Design review of a nanobody against a Sphingobium acyl-CoA dehydrogenase family protein

Target sequence: MASQPLSRDATTPSPPPPVSADLLDRITRQLAETAEHYDRSGEFPRANFDLLAREGLIGLTVPRDLGGRGAALSEAIRVLGAVAKGEPSTALILFMTYHYHATPARARNWPQSIYERLAREAVA

Starting nanobody sequence: QVQLQESGGGLVQAGDSLRLSCTTSGSTSDIVNMGWFRQAPGEEREFGASIYDGGGTDYADSVKGRFTISRDNAKNTVYLQMNSLKAEDTAVYYCAAEDLETALFFGYFAYWGQGTQVTVSS

This is the structural model for those sequences.
């Protein structure tokens, strides 16, 4: 077992554990239970995203320094595949979300600038 | 729509423990993730820890093993227990929250508290 540096100054943060196959199988099954309903109704599949959020999968590709899991493309595709097997329209939306979150400058800059303003006002 | 209020900061000695609290109010039903970030003087903001709606947690390598994030849903409060504090933990600590709609379509960690100062003297 290779040891990792314990300090925050490590050049590369440890990657998070991969999403478990058991969790992905459960997601596929649960999404499939309502897939015909969403296909027929065309309504936004809110419950599917509630499930994904409970498991921490919405921020999968958000960089680690912004509080996400920082997952690589291969991990994102693995999760998207399981979601798509269950309910394809959820996977399509989630793909766009993962792509957007992986675009680092915009997400990082907006929270940073608000943070800096609020910190200055709190000290004053 | 969502307000966050931190408390529990202060001045402590290296090796001490401190517990930060973050209470949420407003339209809290869609909050799917809460976390703590910190910013030392002259440095960029750094992720510390987060807790998902389902209870799963995540930690930055720099605090793993020393800090614990937890939640009391009855009080709409998230805690950061900080043990074995070091001088390099000196920072303003910010509570942050993410709702589902913002996370899906606009960005990540959209709501922020005002921050609480933690100072660790050697």
């Amino acid at each position: 077992m290779a040891s990792q540096p314990l300090s925050r100054d490590a050049t590369t943060p440890s990657p998070p554990p991969p999403v478990s196959a058991d969790l992905l199988d459960r997601i596929t099954r649960q999404l499939a239970e309502t897939a015909e309903h969403y296909d027929r109704s065309g309504e936004f599949p809110r419950a599917n995203f509630d499930l994904l959020a409970r498991e921490g999968l919405i921020g999968l590709t958000v960089p680690r320094d912004l509080g996400g899991r920082g997952a690589a493309l291969s991990e994102a595709i693995r999760v998207l595949g399981a979601v798509a097997k269950g309910e394809p329209s959820t996977a399509l939306i989630l793909f766009m979300t993962y792509h957007y979150h992986a675009t680092p400058a915009r997400a990082r800059n907006w929270p940073q600038s608000i943070y800096e303003r609020l910190a200055r006002e709190a000290v004053a | 729509q969502v307000q966050l209020q931190e408390s529990g900061g202060g001045l402590v000695q290296a090796g001490d423990s401190l517990r930060l609290s973050c209470t949420t109010s407003g339209s809290t039903s869609d909050i799917v993730n809460m976390g703590w970030f910190r910013q030392a003087p002259g440095e960029e903001r750094e992720f510390g820890a987060s807790i998902y709606d389902g209870g799963g947690t995540d930690y930055a390598d720099s605090v793993k093993g020393r800090f614990t994030i937890s939640r009391d849903n009855a009080k709409n409060t998230v805690y950061l227990q900080m043990n074995s504090l070091k001088a390099e933990d000196t920072a303003v600590y910010y509570c942050a929250a993410e709702d589902l709609e913002t996370a899906l379509f606009f960005g990540y960690f959209a709501y922020w508290g005002q921050g609480t100062q933690v100072t660790v003297s050697s």

The site on this acyl-CoA dehydrogenase family protein combines helices and loops. The starting nanobody lays CDR3 across a hydrophobic surface that includes target F44, F49, I58, V62 and I93. CDR1 meets target R46 and A53, while CDR2 and the framework follow the stretch from target R54 to G67. Residues are numbered sequentially along each chain, not by an antibody scheme.

Every structure and outcome here is computed, and none has been measured in the laboratory. Each mutant is built on and compared with the incumbent, the best design so far.

The first mutant is D53Y/A103G. Binder D53 rests against target R54, and binder A103 makes a backbone hydrogen bond to target H101. The pair is expected to weaken the complex greatly, and the starting design stays. No reliable pose emerges. Glycine may loosen CDR3, or tyrosine may crowd the CDR2 contact.

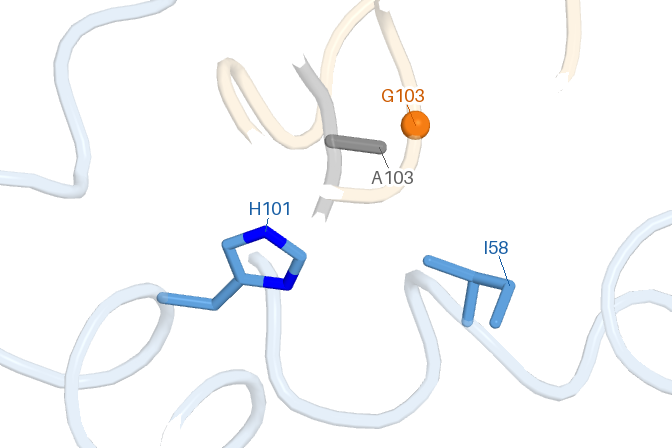
A103G beside target I58 and H101, with the old side chain gray, the new one orange and target residues blue. In every panel, a dashed line is a polar contact in that particular model; the text counts only contacts that most of the models share.

D30S/Y108N changes binder D30, which forms a salt bridge with target R46, and binder Y108, which lies against target G59 and V62. This binder is predicted to hold the target less well than the incumbent and is dropped. Its placement is uncertain, but losing both a charge pair and a ring could explain the decline.

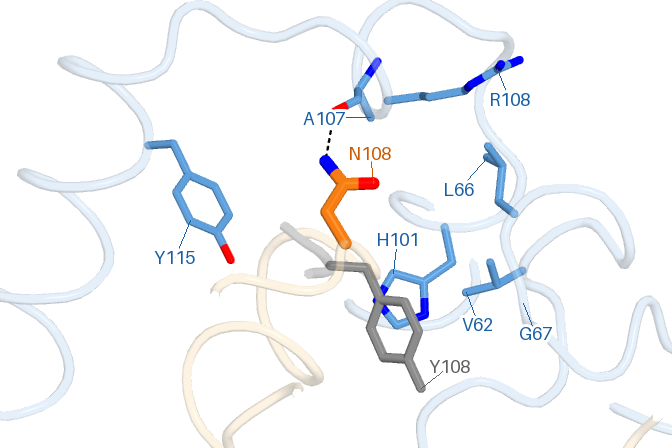
Y108N with nearby target residues including V62, L66 and H101.

D30S/L100K removes the same bridging aspartate and replaces binder L100, which sits against target R46, F49 and I58. By prediction, the variant should bind far less tightly, and it is set aside. No dependable contacts can be read. Lysine plausibly suits neither the hydrophobic patch nor the positive charge of target R46.

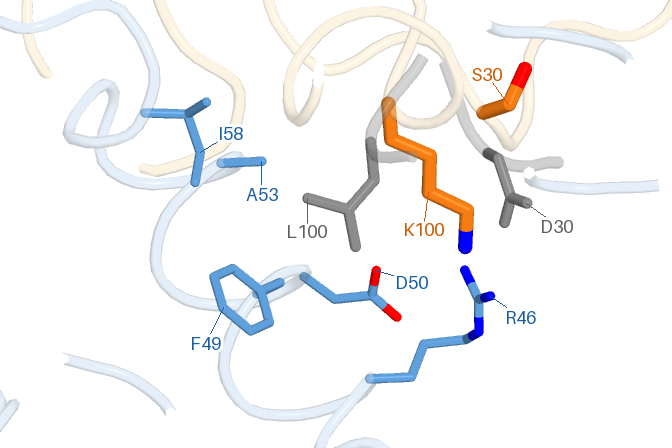
L100K and D30S near target R46, F49, D50, A53 and I58.

In G54L/F105M, the binder glycine shares a backbone hydrogen bond with target R54, and the phenylalanine contacts target F44 and I93. Predicted affinity stays about the same, so the incumbent remains. In a shifted pose, binder L54 keeps the bond and leans on target R54 and E55, while M105 meets target Y115. Gains like these may offset the loss of binder L100's contact with target I58 and binder L104's hydrogen bond to target T97.

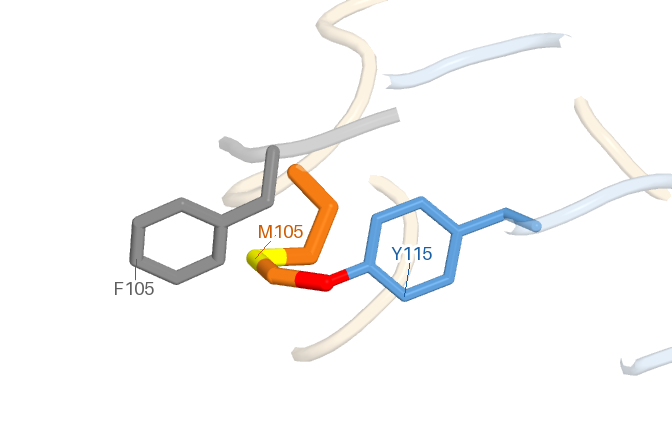
F105M beside target Y115, with the old binder laid onto the new pose.

Y52R/F105Y alters binder Y52, which rests on target G56, and adds a hydroxyl to the ring touching target F44 and I93. Modelled affinity rises, and this mutant becomes the incumbent. Binder R52 hydrogen-bonds to the backbone of target R54 and lies along E55 and G56, whereas binder Y105 only grazes target Y100. The pose shifts, and target R64 trades its salt bridge from binder D58 to D61. Arginine's reach to a backbone carbonyl may supply the gain, though neither substitution is tested alone.

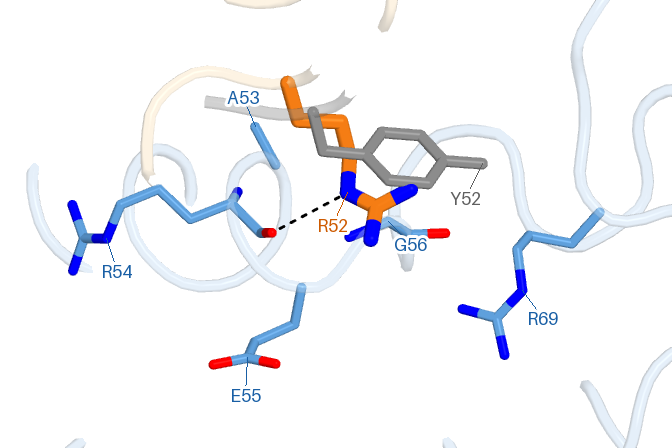
Y52R among target A53, R54, E55, G56 and R69.

F106I/G107R changes neighbors in CDR3. Binder F106 brushes target Y100 and H101, and the backbone of binder G107 hydrogen-bonds to that histidine. The substitutions are expected to weaken the complex severely and are not kept. The binder has no trustworthy placement, possibly because arginine cannot fit where glycine brings the backbone close to the target.

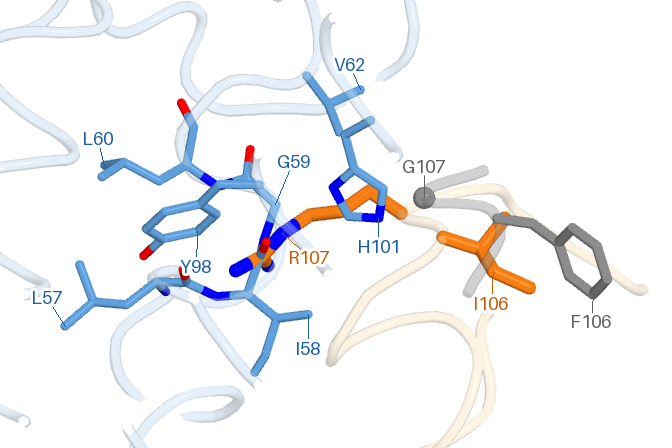
F106I and G107R laid onto the earlier pose, near target I58, V62 and H101.

Y59W/Y105F replaces binder Y59, which has a backbone hydrogen bond to target R64, and restores phenylalanine where binder Y105 skims target Y100. This binder is predicted to hold the target better and takes over as incumbent. The pose moves, leaving binder W59 in only slight contact with target R64. Binder F105 regains target F44 and I93, binder L100 gains target I58, and binder F106 makes a backbone hydrogen bond to target Y100, although G107 loses its bond. Removing the hydroxyl may help CDR3 settle, but tryptophan could also contribute.

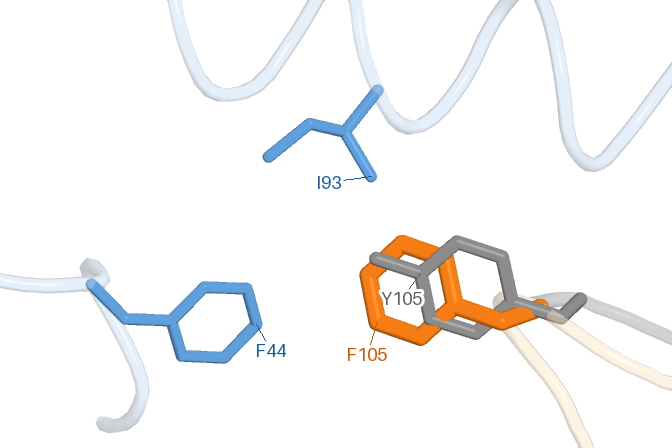
Y105F beside target F44 and I93, with the old binder laid onto the new pose.

Next comes L104N/G107M. Binder L104 sits on target F49 and I58 with a backbone hydrogen bond to T97, while binder G107 lightly touches target Y100 and H101. The variant is expected to bind much less tightly and is discarded. With no reliable pose, the likely causes are a polar amide on a hydrophobic surface and added bulk at 107.

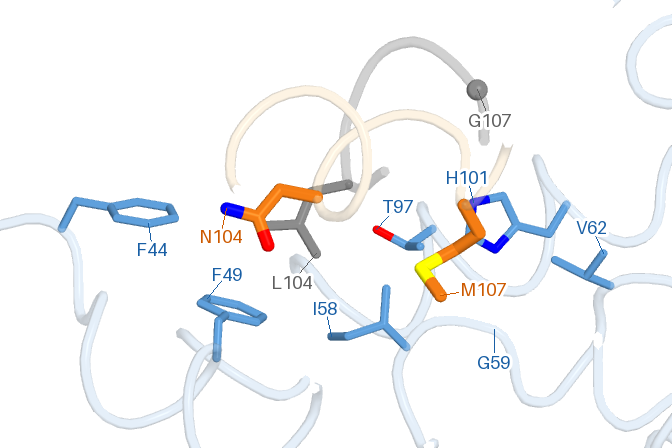
L104N and G107M laid onto the earlier pose, near target F49, I58, T97 and H101.

L100I/L104E changes both binder leucines that cover target F49 and I58. Predicted affinity falls sharply, and the incumbent stands. The new contacts cannot be assigned. Burying glutamate's charge is probably costly, though branching close to the backbone at 100 may also disturb the fit.

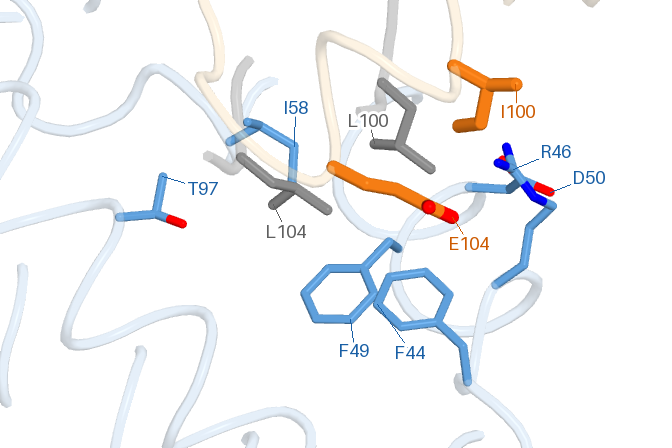
L104E and L100I laid onto the earlier pose, near target R46, F49, I58 and T97.

L100Y/F109Y puts tyrosines at binder L100, which contacts target R46, F49 and I58, and binder F109, which just reaches target L66 and G67. Computed affinity sinks far below the incumbent's, and neither is retained. No convincing pose is found. A ring may be too large for the leucine's space, but the hydroxyl at 109 is also a suspect.

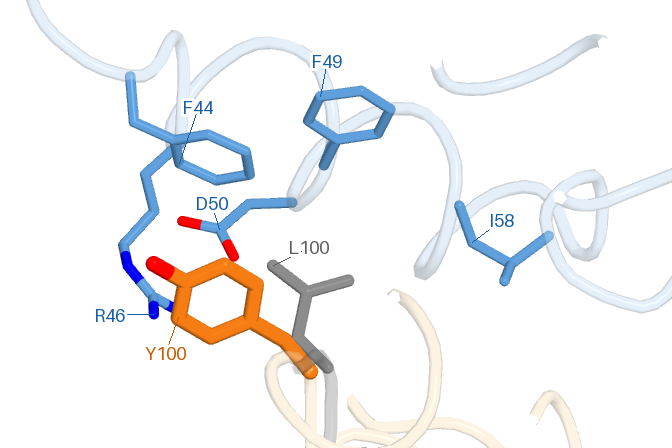
L100Y laid onto the earlier pose, near target F44, R46, F49, D50 and I58.

V32L/F106W enlarges binder V32, which rests on target A53, and binder F106, whose backbone bonds to target Y100. The pair is expected to weaken the complex and is dropped. Binder W106 keeps the bond, but L32 hardly meets target A53, and binder L100 leaves target I58. The extra bulk may unseat the loops.

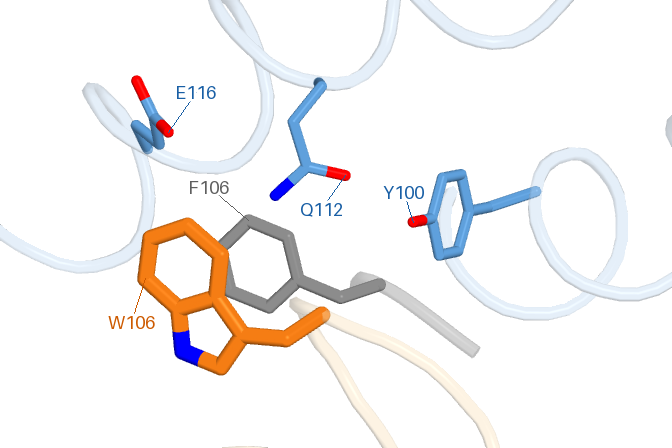
F106W near target Y100, Q112 and E116, with the old binder laid onto the new pose.

D58S/F106L changes binder D58, in marginal contact with target R69, and the same phenylalanine beside target Y100. This binder is predicted to hold about as well as the incumbent, which stays. In a shifted pose, binder S58 has no consistent partner and L106 only brushes the target. Contacts with target I58, D65 and I93 are also lost, so the contacts do not explain the level result.

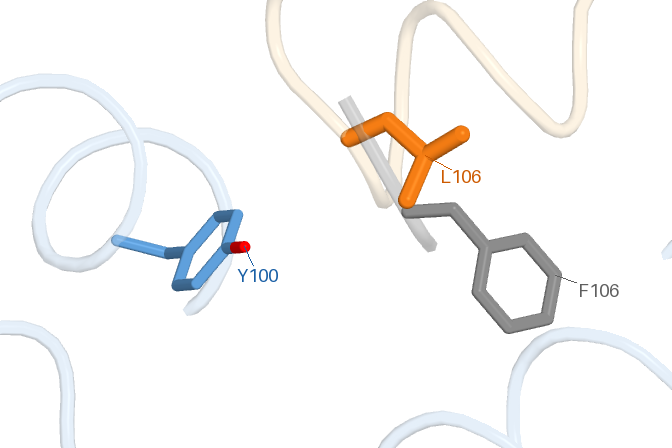
F106L beside target Y100, with the old binder laid onto the new pose.

F106I/Y108H again replaces the binder residue bonded to target Y100, along with binder Y108, which lies on target V62. The variant is predicted to bind more tightly and becomes the incumbent. Binder H108 stays on target V62 as the pose shifts, I106 has no lasting contact, and binder F47 and L100 lose target D65 and I58, respectively. These changes offer no clear reason for the gain. Tolerance of isoleucine here does suggest that arginine was the problem in F106I/G107R.

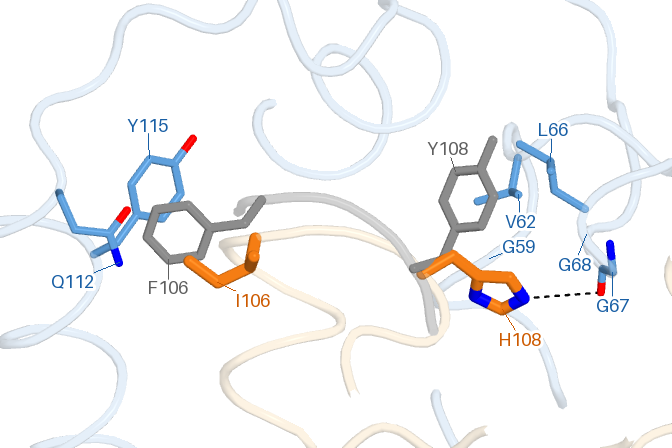
Y108H and F106I near target V62, L66 and Y115, with the old binder laid onto the new pose.

In L104Q/G107Y, the binder leucine nestles against target F49, I58 and T97, and the glycine grazes target H101. Predicted affinity drops steeply, and the mutant is rejected. It has no dependable pose. As with L104N/G107M, polarity at 104 and bulk at 107 are both plausible causes.

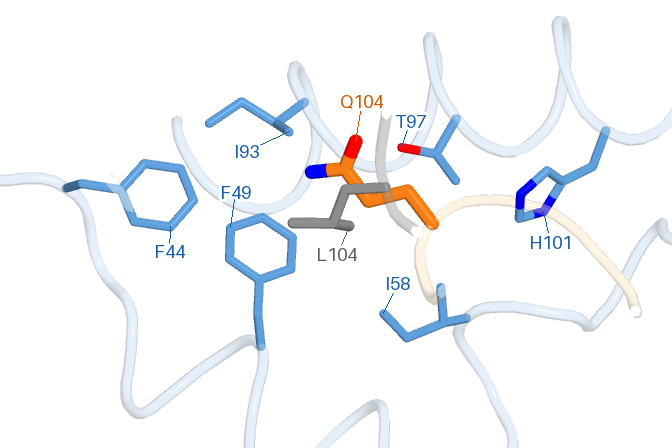
L104Q laid onto the earlier pose, near target F49, I58, I93 and T97.

F105Y/G107R changes binder F105, now against target I93, L118 and A119, and the glycine beside target H101. Modelled affinity falls far below that of the incumbent, which is kept. The pose is unresolved. Because tyrosine at 105 appeared in an improved mutant, arginine at 107 is the likelier cause.

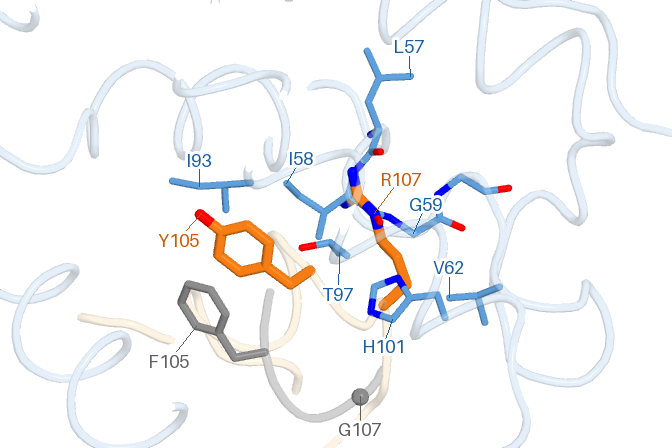
F105Y and G107R laid onto the earlier pose, near target I58, V62, I93 and H101.

F105N/F109I removes the binder ring on target I93, L118 and A119, and another that skims target L66. The pair is expected to weaken the complex greatly and is not adopted. The pose shifts, binder N105 only grazes target Y100, and binder I109 scarcely reaches target E116. Binder L104 also stops resting on target T97. Lost hydrophobic burial at 105 probably matters most.

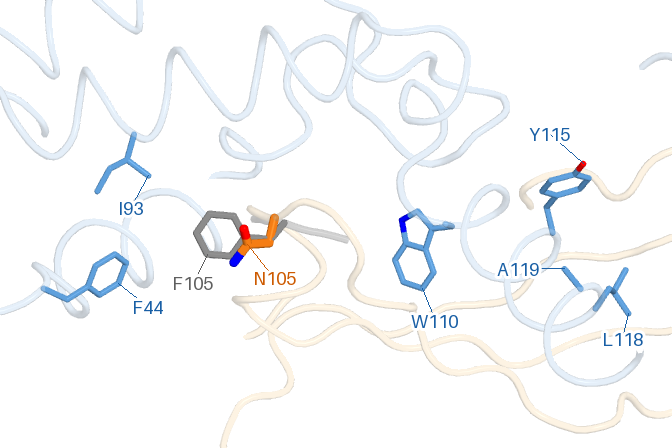
F105N with target residues including F44, I93, L118 and A119.

D58L/F105V replaces binder D58, now in a salt bridge with target R69, and the same ring on target I93, L118 and A119. This binder is predicted to hold less well, leaving the incumbent in place. In the altered pose, binder L58 meets target G68, V105 only brushes target Y100 and H101, and binder H108 leaves target V62. Valine is probably too short to replace the ring, and the missing salt bridge may add to the cost.

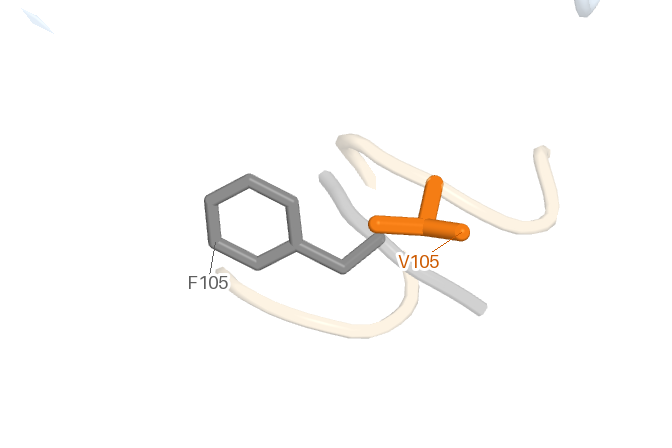
F105V, with the old binder laid onto the new pose.

The best design overall is Y52R/Y59W/F106I/Y108H, with F105 as at the start. It is predicted to bind far better than the starting nanobody, and its interface is modelled with confidence.

Final sequence: QVQLQESGGGLVQAGDSLRLSCTTSGSTSDIVNMGWFRQAPGEEREFGASIRDGGGTDWADSVKGRFTISRDNAKNTVYLQMNSLKAEDTAVYYCAAEDLETALFIGHFAYWGQGTQVTVSS

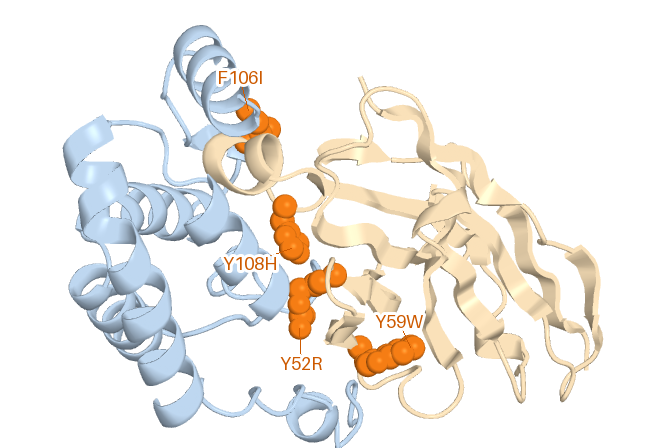
The final complex, with the target pale blue, the binder pale orange and side chains that differ from the start as orange spheres.

The predictions favor a hydrophobic CDR3 core: binder L100 on target F49, binder L104 on target F49, I58 and T97, and binder F105 on target I93, L118 and A119. Backbone hydrogen bonds from binder A103 and L104 to target H101 and T97 support it. Leucine is preferred at 100 and 104. Position 105 appears to need a large side chain, preferably phenylalanine, though methionine and tyrosine are tolerated in some pairings.

Around that core, the favored binder has an arginine at 52 reaching the backbone of target R54, and aspartates at 30 and 58 facing target R46 and R69, though serine at 58 is tolerated in one mutant. Binder V32 sits on target A53, a ring at 108 covers target V62, and framework F37 and F47 rest on target L66. Position 106 accepts isoleucine or leucine. Each retained substitution, including Y59W, arrived with a partner, so its own contribution is unknown.

The predictions argue against polar or charged residues at binder 104, lysine or tyrosine at 100, and small side chains at 105. They also favor keeping glycine at 107, since every mutant that replaces it is predicted to bind far worse, although each carries a second substitution.